# Mutational analysis of a minibinder against an ACT domain-containing protein

The target is an ACT domain-containing protein from Phycisphaerae, possibly one domain of a longer chain.

Target sequence: MIEWSKVTDFVLRLSHRPGELARLSRQLSHADVEMIGMWGPVIGRASVGFHCIPESPDQFRSFARDAEMPVTESTAFLINDNSQSGSFVSRLDSIASAGINIESIQSLTIGGSLAAMIWVNEADESRLIEILGKS

Starting minibinder, 93 residues: MRDLLDLKDEFEDSFGIFENEGGRPVFLDVYIEDDFLYIETANGRRSSLSDFLEIFKRVLREFADSDFMFSLYKVEEDDDGGRYVIAVKQLRQ

Structure prediction before any mutation:
């Protein structure tokens, strides 16, 4: 069984200096902005930005605005699949059959568990939700 | 235990050609750079997202018992299709 949620992905540019991420993390904590996840450049050559997935997009927007921090927003779908049967892999068949226009997928497997992020065009979000919600 | 060379060998044994479910060829460039395995639409070719979802699914199924990071992303898109990349990085040394 997979678990999923619709999230807002905020992308910002950080310098490659080692302390930049730590500084951002302290700023977010000071502003009481809860994060679902944060990670650097995507696997491969596709992305040059740092991804921030907040629990509350409104709080992150206010933080970024107050800090005059330029960000790009997009909607993403966070998926967790702890089954060893590959429930997410089976969902990929449904996604392909539905003709959903995926911009990117980033996934991680550790110890047989899978976590993934899917980015789609806004027009395809409702159809993706139907596919992810089906059991 | 599977590693990046096992993945690379699988796709190179088909001479950079992946046969989709419709029996049609998808032409790929497969290489390792900076500890990433790249599987991408061959230079000068176009492919579909559906084809690359098939490839991505194959990679996930065949190597799901290993600790990897996998990504699929679109590089460009036009009326004739697109160029896509799958990037794979092994997490354990």
């Amino acid at each position: 069984m997979i678990e999923w949620s619709k999230v807002t992905d905020f992308v910002l540019r950080l310098s490659h200096r080692p302390g930049e991420l730590a500084r951002l993390s302290r700023q977010l904590s000071h502003a009481d902005v809860e994060m679902i996840g944060m990670w650097g450049p995507v696997i491969g050559r596709a992305s040059v930005g740092f991804h921030c997935i907040p629990e509350s997009p409104d709080q992150f927007r206010s933080f970024a605005r107050d800090a005059e921090m330029p960000v790009t927003e997009s909607t993403a779908f966070l998926i967790n699949d702890n089954s060893q049967s590959g429930s997410f892999v089976s969902r990929l068949d449904s996604i392909a059959s539905a003709g959903i226009n995926i911009e990117s997928i980033q996934s991680l497997t550790i110890g047989g568990s899978l976590a993934a992020m899917i980015w789609v065009n806004e027009a395809d979000e409702s159809r993706l939700i139907e596919i992810l919600g089906k059991s | 235990m599977r590693d990046l060379l096992d993945l690379k060998d699988e796709f190179e044994d088909s001479f950079g050609i992946f046969e989709n479910e419709g029996g049609r060829p998808v032409f790929l460039d497969v290489y390792i750079e900076d500890d990433f395995l790249y599987i991408e639409t061959a230079n000068g070719r176009r492919s579909s997202l559906s084809d690359f979802l098939e490839i991505f699914k194959r990679v996930l199924r065949e190597f799901a018992d290993s600790d990897f990071m996998f990504s699929l992303y679109k590089v460009e898109e036009d009326d004739d299709g697109g160029r896509y990349v799958i990037a794979v990085k092994q997490l354990r040394q």

The target site comprises a helical stretch (F88 to A96), an exposed strand with its flanking loops (G99 to G111), and a separate loop (V42 to R45). Binder strand 4 pairs with the target strand through backbone hydrogen bonds, while binder helix 2 lies against the target helix. All structures and binding outcomes here are computed, and none has been measured.

Each variant is made from, and compared with, the current lead, initially the starting design. All mutations are in the binder.

## 1. F36M

F36M, in strand 3, makes predicted binding stronger. F36 touches target I43 and G44, whereas M36 touches only I43, and binder Y73 now contacts G44 and hydrogen-bonds to its backbone. A flexible methionine may fit this loop more easily than a rigid ring. The variant becomes the current lead.

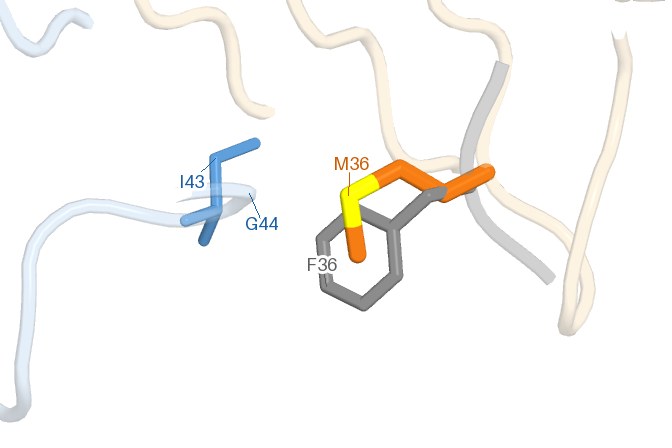
F36M beside target I43 and G44, with the old side chain gray, the new one orange and target residues blue, as in every close-up. The close-ups each come from a single predicted structure, whose polar contacts are dashed; the text counts only contacts that most of the models share.

## 2. M69E and K89F

With M69E in strand 4 and K89F in strand 5, predicted binding is much weaker. E69 keeps the methionine's contacts with target I43 and L108, but placing a charge against these nonpolar side chains is probably costly. K89 only grazes target I43, and F89 finds no stable partner.

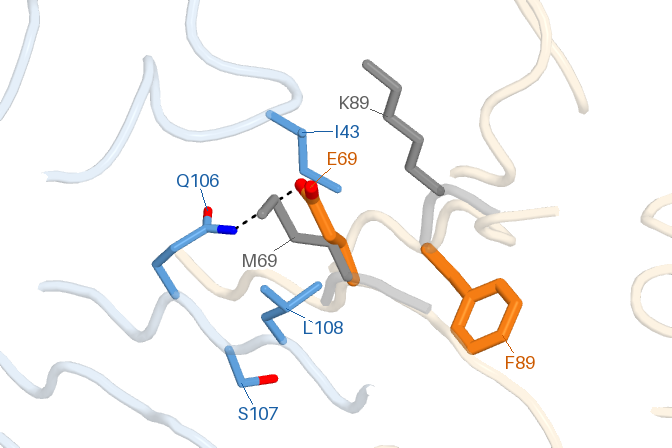
M69E and K89F with target I43, Q106, S107 and L108.

## 3. L49S and K57M

L49S and K57M, both in helix 2, come out ahead in the prediction. L49 rests against target N101 and I102; the smaller S49 stays by N101 and hydrogen-bonds to the backbone of I100 and I102. Neighboring binder S50 gains a bond to the target A96 backbone.

M57 gives up the lysine's salt bridge to target D93 but still touches V89 and D93, and adds L92. Serine plausibly suits the exposed backbone and methionine the nonpolar helix face, though their contributions cannot be separated. Both are carried forward.

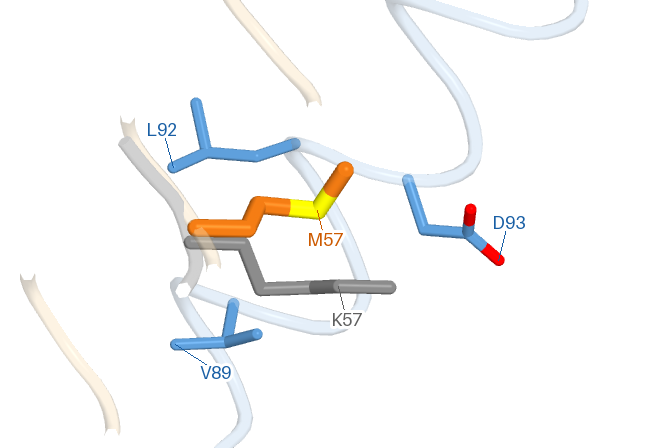
K57M with target V89, L92 and D93.

## 4. D67E and Y84W

Combining D67E, in the loop before strand 4, with Y84W in strand 5 greatly weakens predicted binding. The longer E67 still touches target I110 but loses the hydrogen bond to the G111 backbone. W84 loses the tyrosine's bond to target N101 and only brushes I102 and E103. Either polar link could matter.

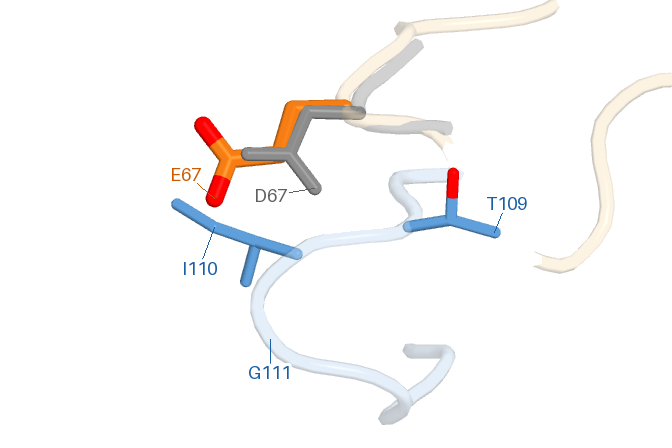
D67E with target T109, I110 and G111.

## 5. M36F and L53F

The reversion M36F, together with L53F in helix 2, falls far behind in the prediction. F36 has no lasting contact where methionine reaches target I43 and G44. L53 sits against target I95, A96 and I102, while F53 trades I95 for L92 and I105. The binder shifts on the target, perhaps to accommodate the added bulk.

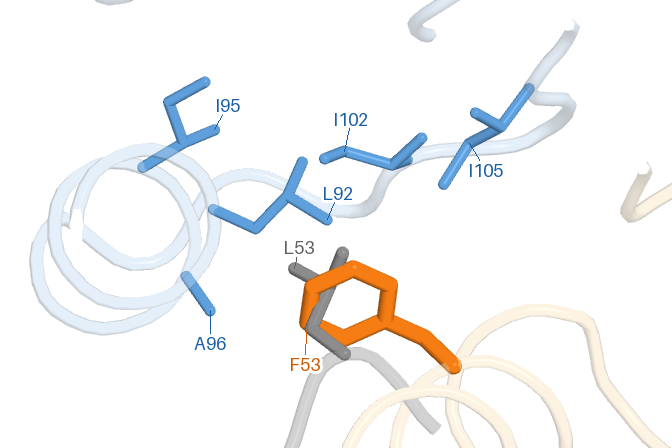
L53F with target L92, I95, A96, I102 and I105.

## 6. L72E and Y84F

Predicted binding is much weaker with L72E, in strand 4, and Y84F. E72 preserves the leucine's backbone pairing and contact with target I105 and adds hydrogen bonds involving S104 and I105, but its charge beside an isoleucine is probably unfavorable. F84 lacks the hydroxyl that bonds to target N101.

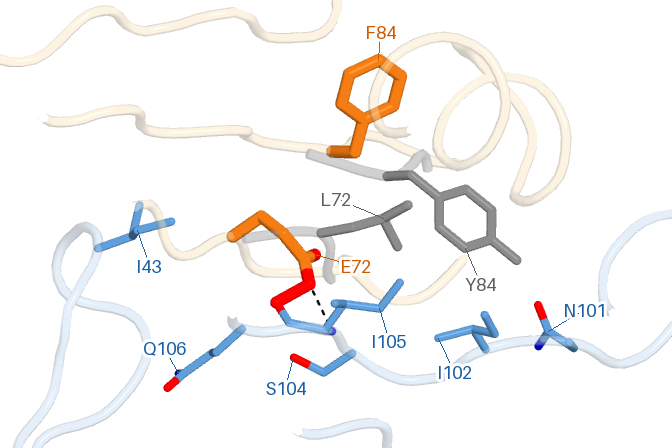
L72E and Y84F with target I43, N101, I102, S104, I105 and Q106.

## 7. L72S and Y73N

The adjacent strand 4 mutations L72S and Y73N weaken predicted binding. S72 remains paired with target I105 but loses the side-chain contact. Y73 covers target G44, R45 and S104; N73 instead hydrogen-bonds to target W39 and Q106 and touches I43 and V48. The binder repositions, and the new polar bonds apparently fail to compensate for the larger side chains.

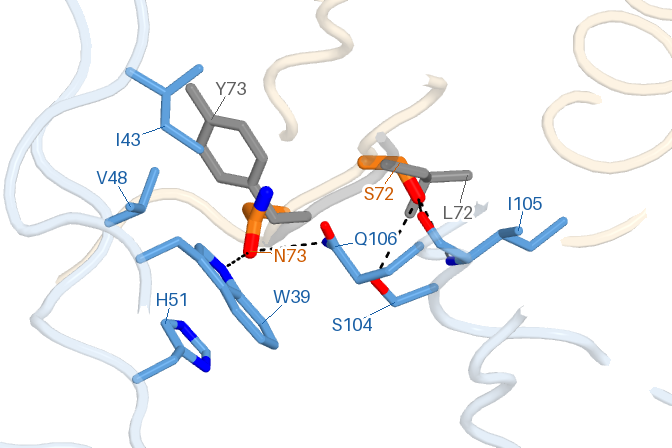
Y73N and L72S with target W39, I43, V48, H51, S104, I105 and Q106, with the old binder superimposed on the new pose.

## 8. L53Y and F70Y

L53Y with F70Y, in strand 4, comes out far behind in the prediction. Y53 loses target I95 and hydrogen-bonds to the backbone of I100 and I102, while binder S49 loses its own bond to I100. The tyrosine may therefore displace an existing interaction. Y70 keeps the same backbone bonds to target S107, with no evident partner for its hydroxyl.

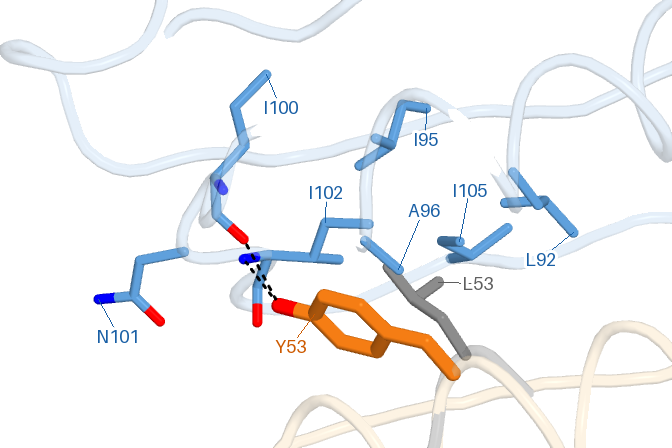
L53Y with target L92, I95, A96, I100, N101, I102 and I105.

## 9. M69N and L72F

M69N and L72F give weaker predicted binding. N69 keeps the contact with target I43, reaches L108 and hydrogen-bonds to Q106. F72 extends from target I105 to I102, but binder L53 loses I102. Crowding by the ring, or a polar group amid nonpolar neighbors, could outweigh the additions.

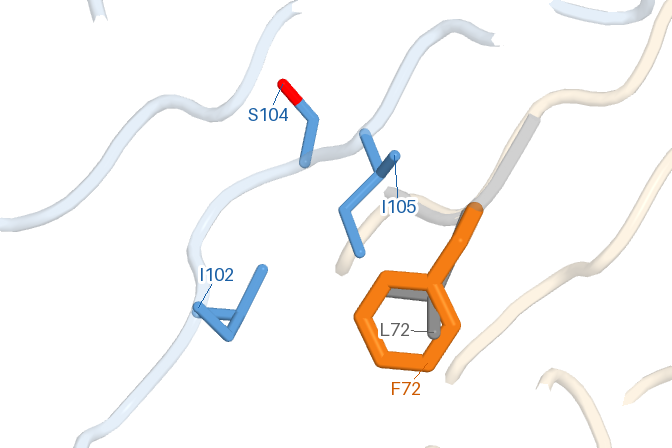
L72F with target I102, S104 and I105.

## 10. F70V and Y73F

Predicted binding is stronger with F70V and Y73F. V70 stays paired with target S107, although an additional backbone bond disappears. F73 loses the hydrogen bond to target G44 yet still covers G44, R45 and S104. Along the same strand, binder F68, M69 and S71 gain contacts with target T109, Q106 and I43, respectively.

Valine favors strand conformations and may help this segment settle, but neither mutation is tested alone. The pair joins the current lead.

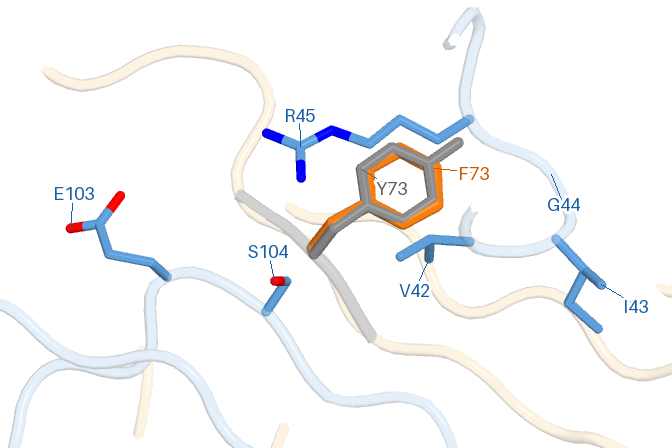
Y73F with target V42, I43, G44, R45, E103 and S104.

## 11. M36F and L72F

Pairing M36F with L72F leaves the design behind in the prediction. F36 again disengages from target I43. F72 adds contacts with target I102, S104 and I105 to the backbone pairing, but binder M69 loses Q106 and L108, and binder S71 loses its bond to I43. Local gains seem to come at the expense of fit elsewhere.

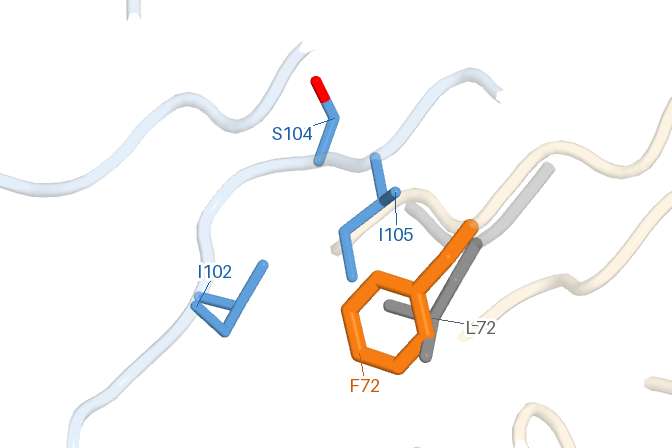
L72F with target I102, S104 and I105.

## 12. F68D

F68D alone, at the start of strand 4, makes predicted binding much weaker. The backbone pairing with target T109 survives, but the side-chain contact goes, and binder M69 loses target I43 and Q106. New polar links from binder Y31 and E40 to target R45 do not make up the difference. A small, charged residue probably supports this end of the strand poorly.

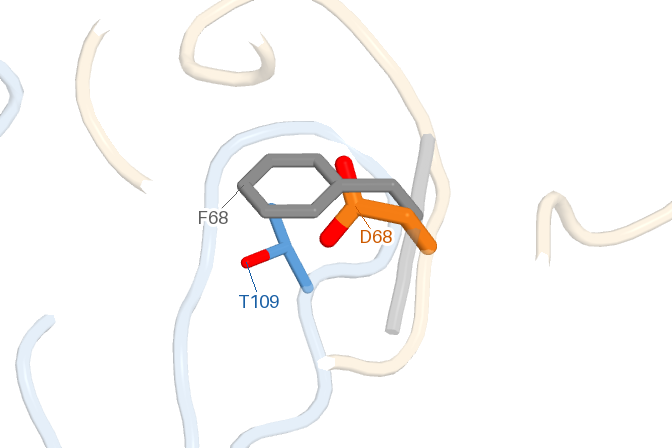
F68D beside target T109.

## 13. F56H and F68W

F56H in helix 2, combined with F68W, weakens predicted binding. F56 spans target L92 and I105; the more polar H56 keeps L92 but exchanges I105 for a hydrogen bond to S107. W68 retains only the backbone pairing with target T109, suggesting that not every aromatic ring fits here.

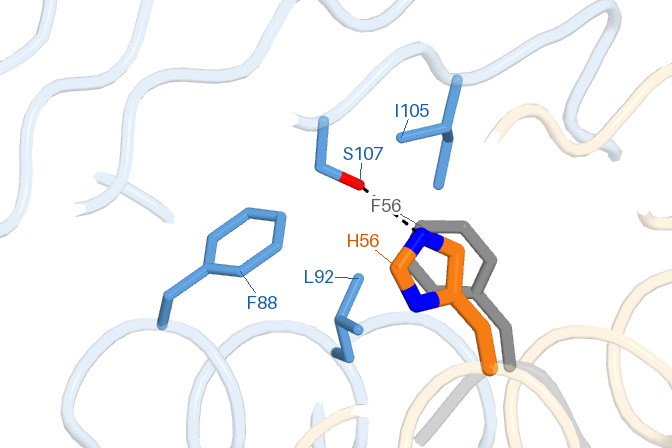
F56H with target F88, L92, I105 and S107.

## 14. S49E and Y84F

S49E and Y84F come out behind in the prediction. Like serine, E49 touches target N101 and hydrogen-bonds to the I102 backbone, but binder S50 loses its bond to target A96. F84 and binder E77 both lack the earlier bonds to target N101, so a thinner polar network may be responsible.

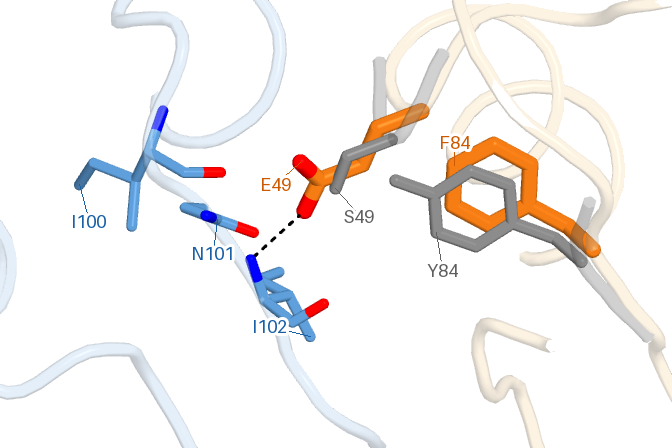
S49E and Y84F with target I100, N101 and I102.

## 15. S50M and L53Y

With S50M and L53Y, both in helix 2, predicted binding is weaker. M50 still touches target A96 but cannot supply the serine's hydrogen bond to its backbone. Y53 keeps the leucine's partners, adds target L92 and bonds to the I100 backbone, while binder K74 loses its bond to N101. The extra bulk may disturb the nearby polar contacts.

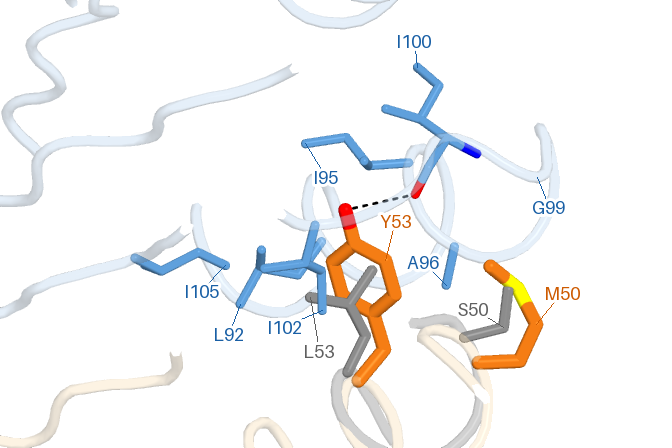
L53Y and S50M with target L92, I95, A96, G99, I100, I102 and I105.

## 16. S49Y and S71L

Predicted binding is far weaker after S49Y and the strand 4 mutation S71L. Y49 bonds to the backbone of target I100 instead of I102, and binder S50 loses A96 entirely. L71 touches target I43 and Q106 but forfeits the serine's bond to the I43 backbone. Both sites may need a small hydroxyl-bearing side chain.

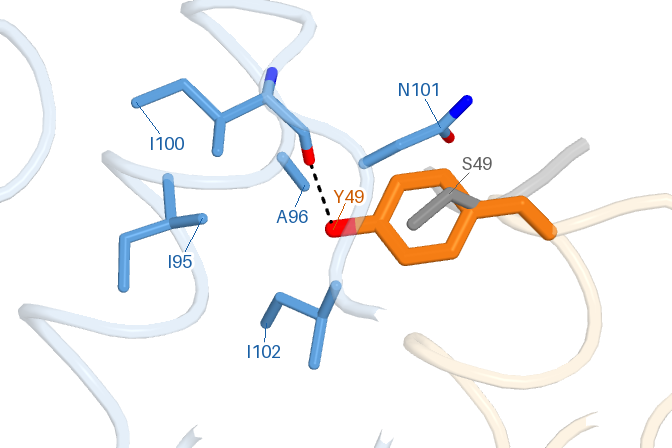
S49Y with target I95, A96, I100, N101 and I102.

## 17. F68H and L72N

F68H and L72N fall far behind in the prediction. H68 keeps both the pairing and the contact with target T109, and N72 remains paired with I105. The unchanged contacts do not explain the result, although removing water from these more polar side chains could carry a cost.

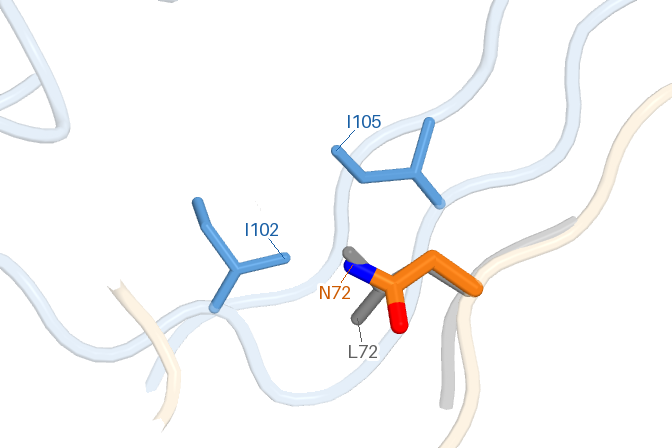
L72N with target I102 and I105.

## 18. S49T and K74H

S49T, with K74H in strand 4, sharply weakens predicted binding. T49 touches target I102 but loses the serine's hydrogen bond there and its contact with N101, and binder S50 parts from A96. H74 keeps the backbone pairing with target E103 but loses the salt bridge to it and the bond to N101, plausibly because histidine is shorter and mostly uncharged.

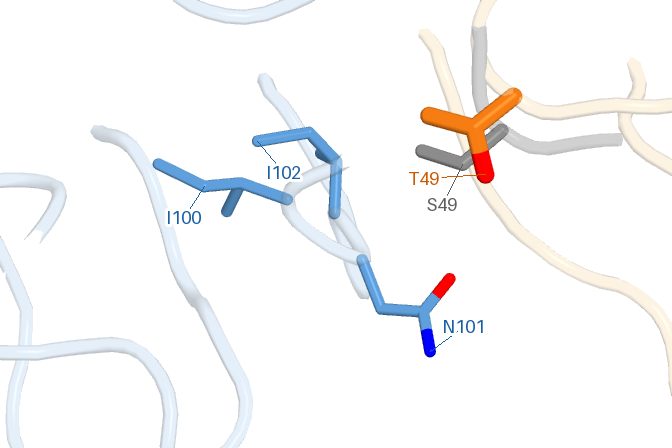
S49T with target I100, N101 and I102.

## 19. M69A and V70L

M69A and V70L give weaker predicted binding. M69 spans target I43, Q106 and L108, while A69 reaches only I43. L70 adds a backbone bond to target S107, but binder F73 loses S104 and binder K74 loses its bond to N101. Reduced nonpolar coverage is a possible cause.

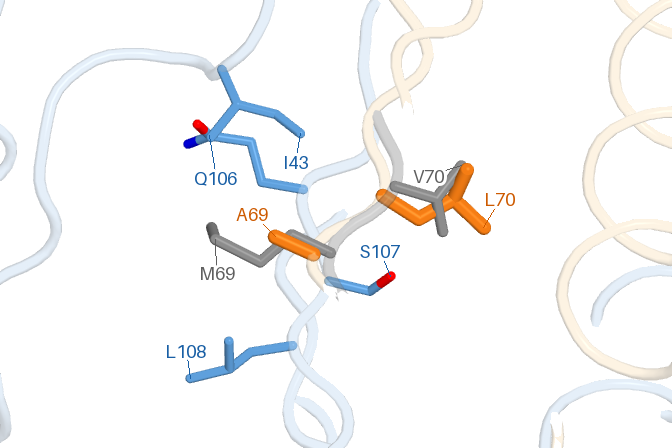
M69A and V70L with target I43, Q106, S107 and L108.

## The final design

Variant 10 is the best design overall. It carries F36M, L49S, K57M, F70V and Y73F, with much stronger predicted binding than the starting design and a confidently modeled interface.

Final sequence: MRDLLDLKDEFEDSFGIFENEGGRPVFLDVYIEDDMLYIETANGRRSSSSDFLEIFMRVLREFADSDFMVSLFKVEEDDDGGRYVIAVKQLRQ

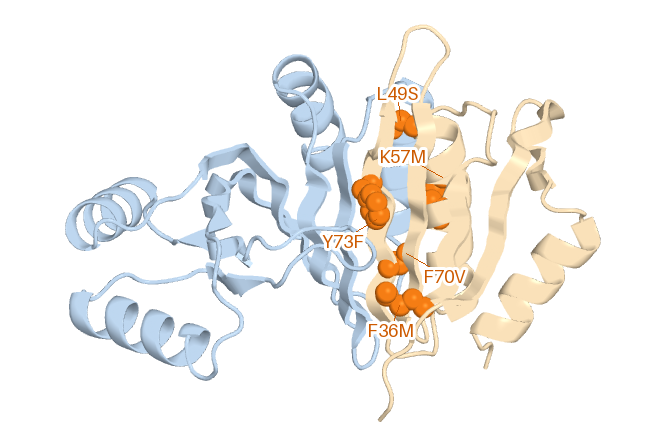
The final complex, with the target pale blue, the binder pale orange and side chains that differ from the start as orange spheres.

## What the target wants from a binder

The predictions favor a strand that pairs binder positions 68, 70, 72 and 74 with target T109, S107, I105 and E103. That pairing persists in many variants with weaker predicted binding, so side chains also matter. The preferred set is largely nonpolar: F68, M69, V70, L72 and F73, with M36 alongside against target I43. On helix 2, binder L53, F56, M57 and L60 cover the nonpolar surface formed by target F88, V89, L92, I95, A96, I102 and I105.

Around these surfaces, the models favor precisely sized polar groups. Binder S49, S50, S71 and D67 bond to the backbone of target I102, A96, I43 and G111, respectively. Binder K74 forms a salt bridge with target E103 and, with Y84, bonds to N101.

The predictions argue against charged or polar residues at binder positions 68, 69 and 72, aromatic rings at 36, 53 and 72, and anything larger than serine at 49, 50 and 71. Only F36M and F68D are tested alone, so the other preferences are inferred from paired mutations or modeled contacts.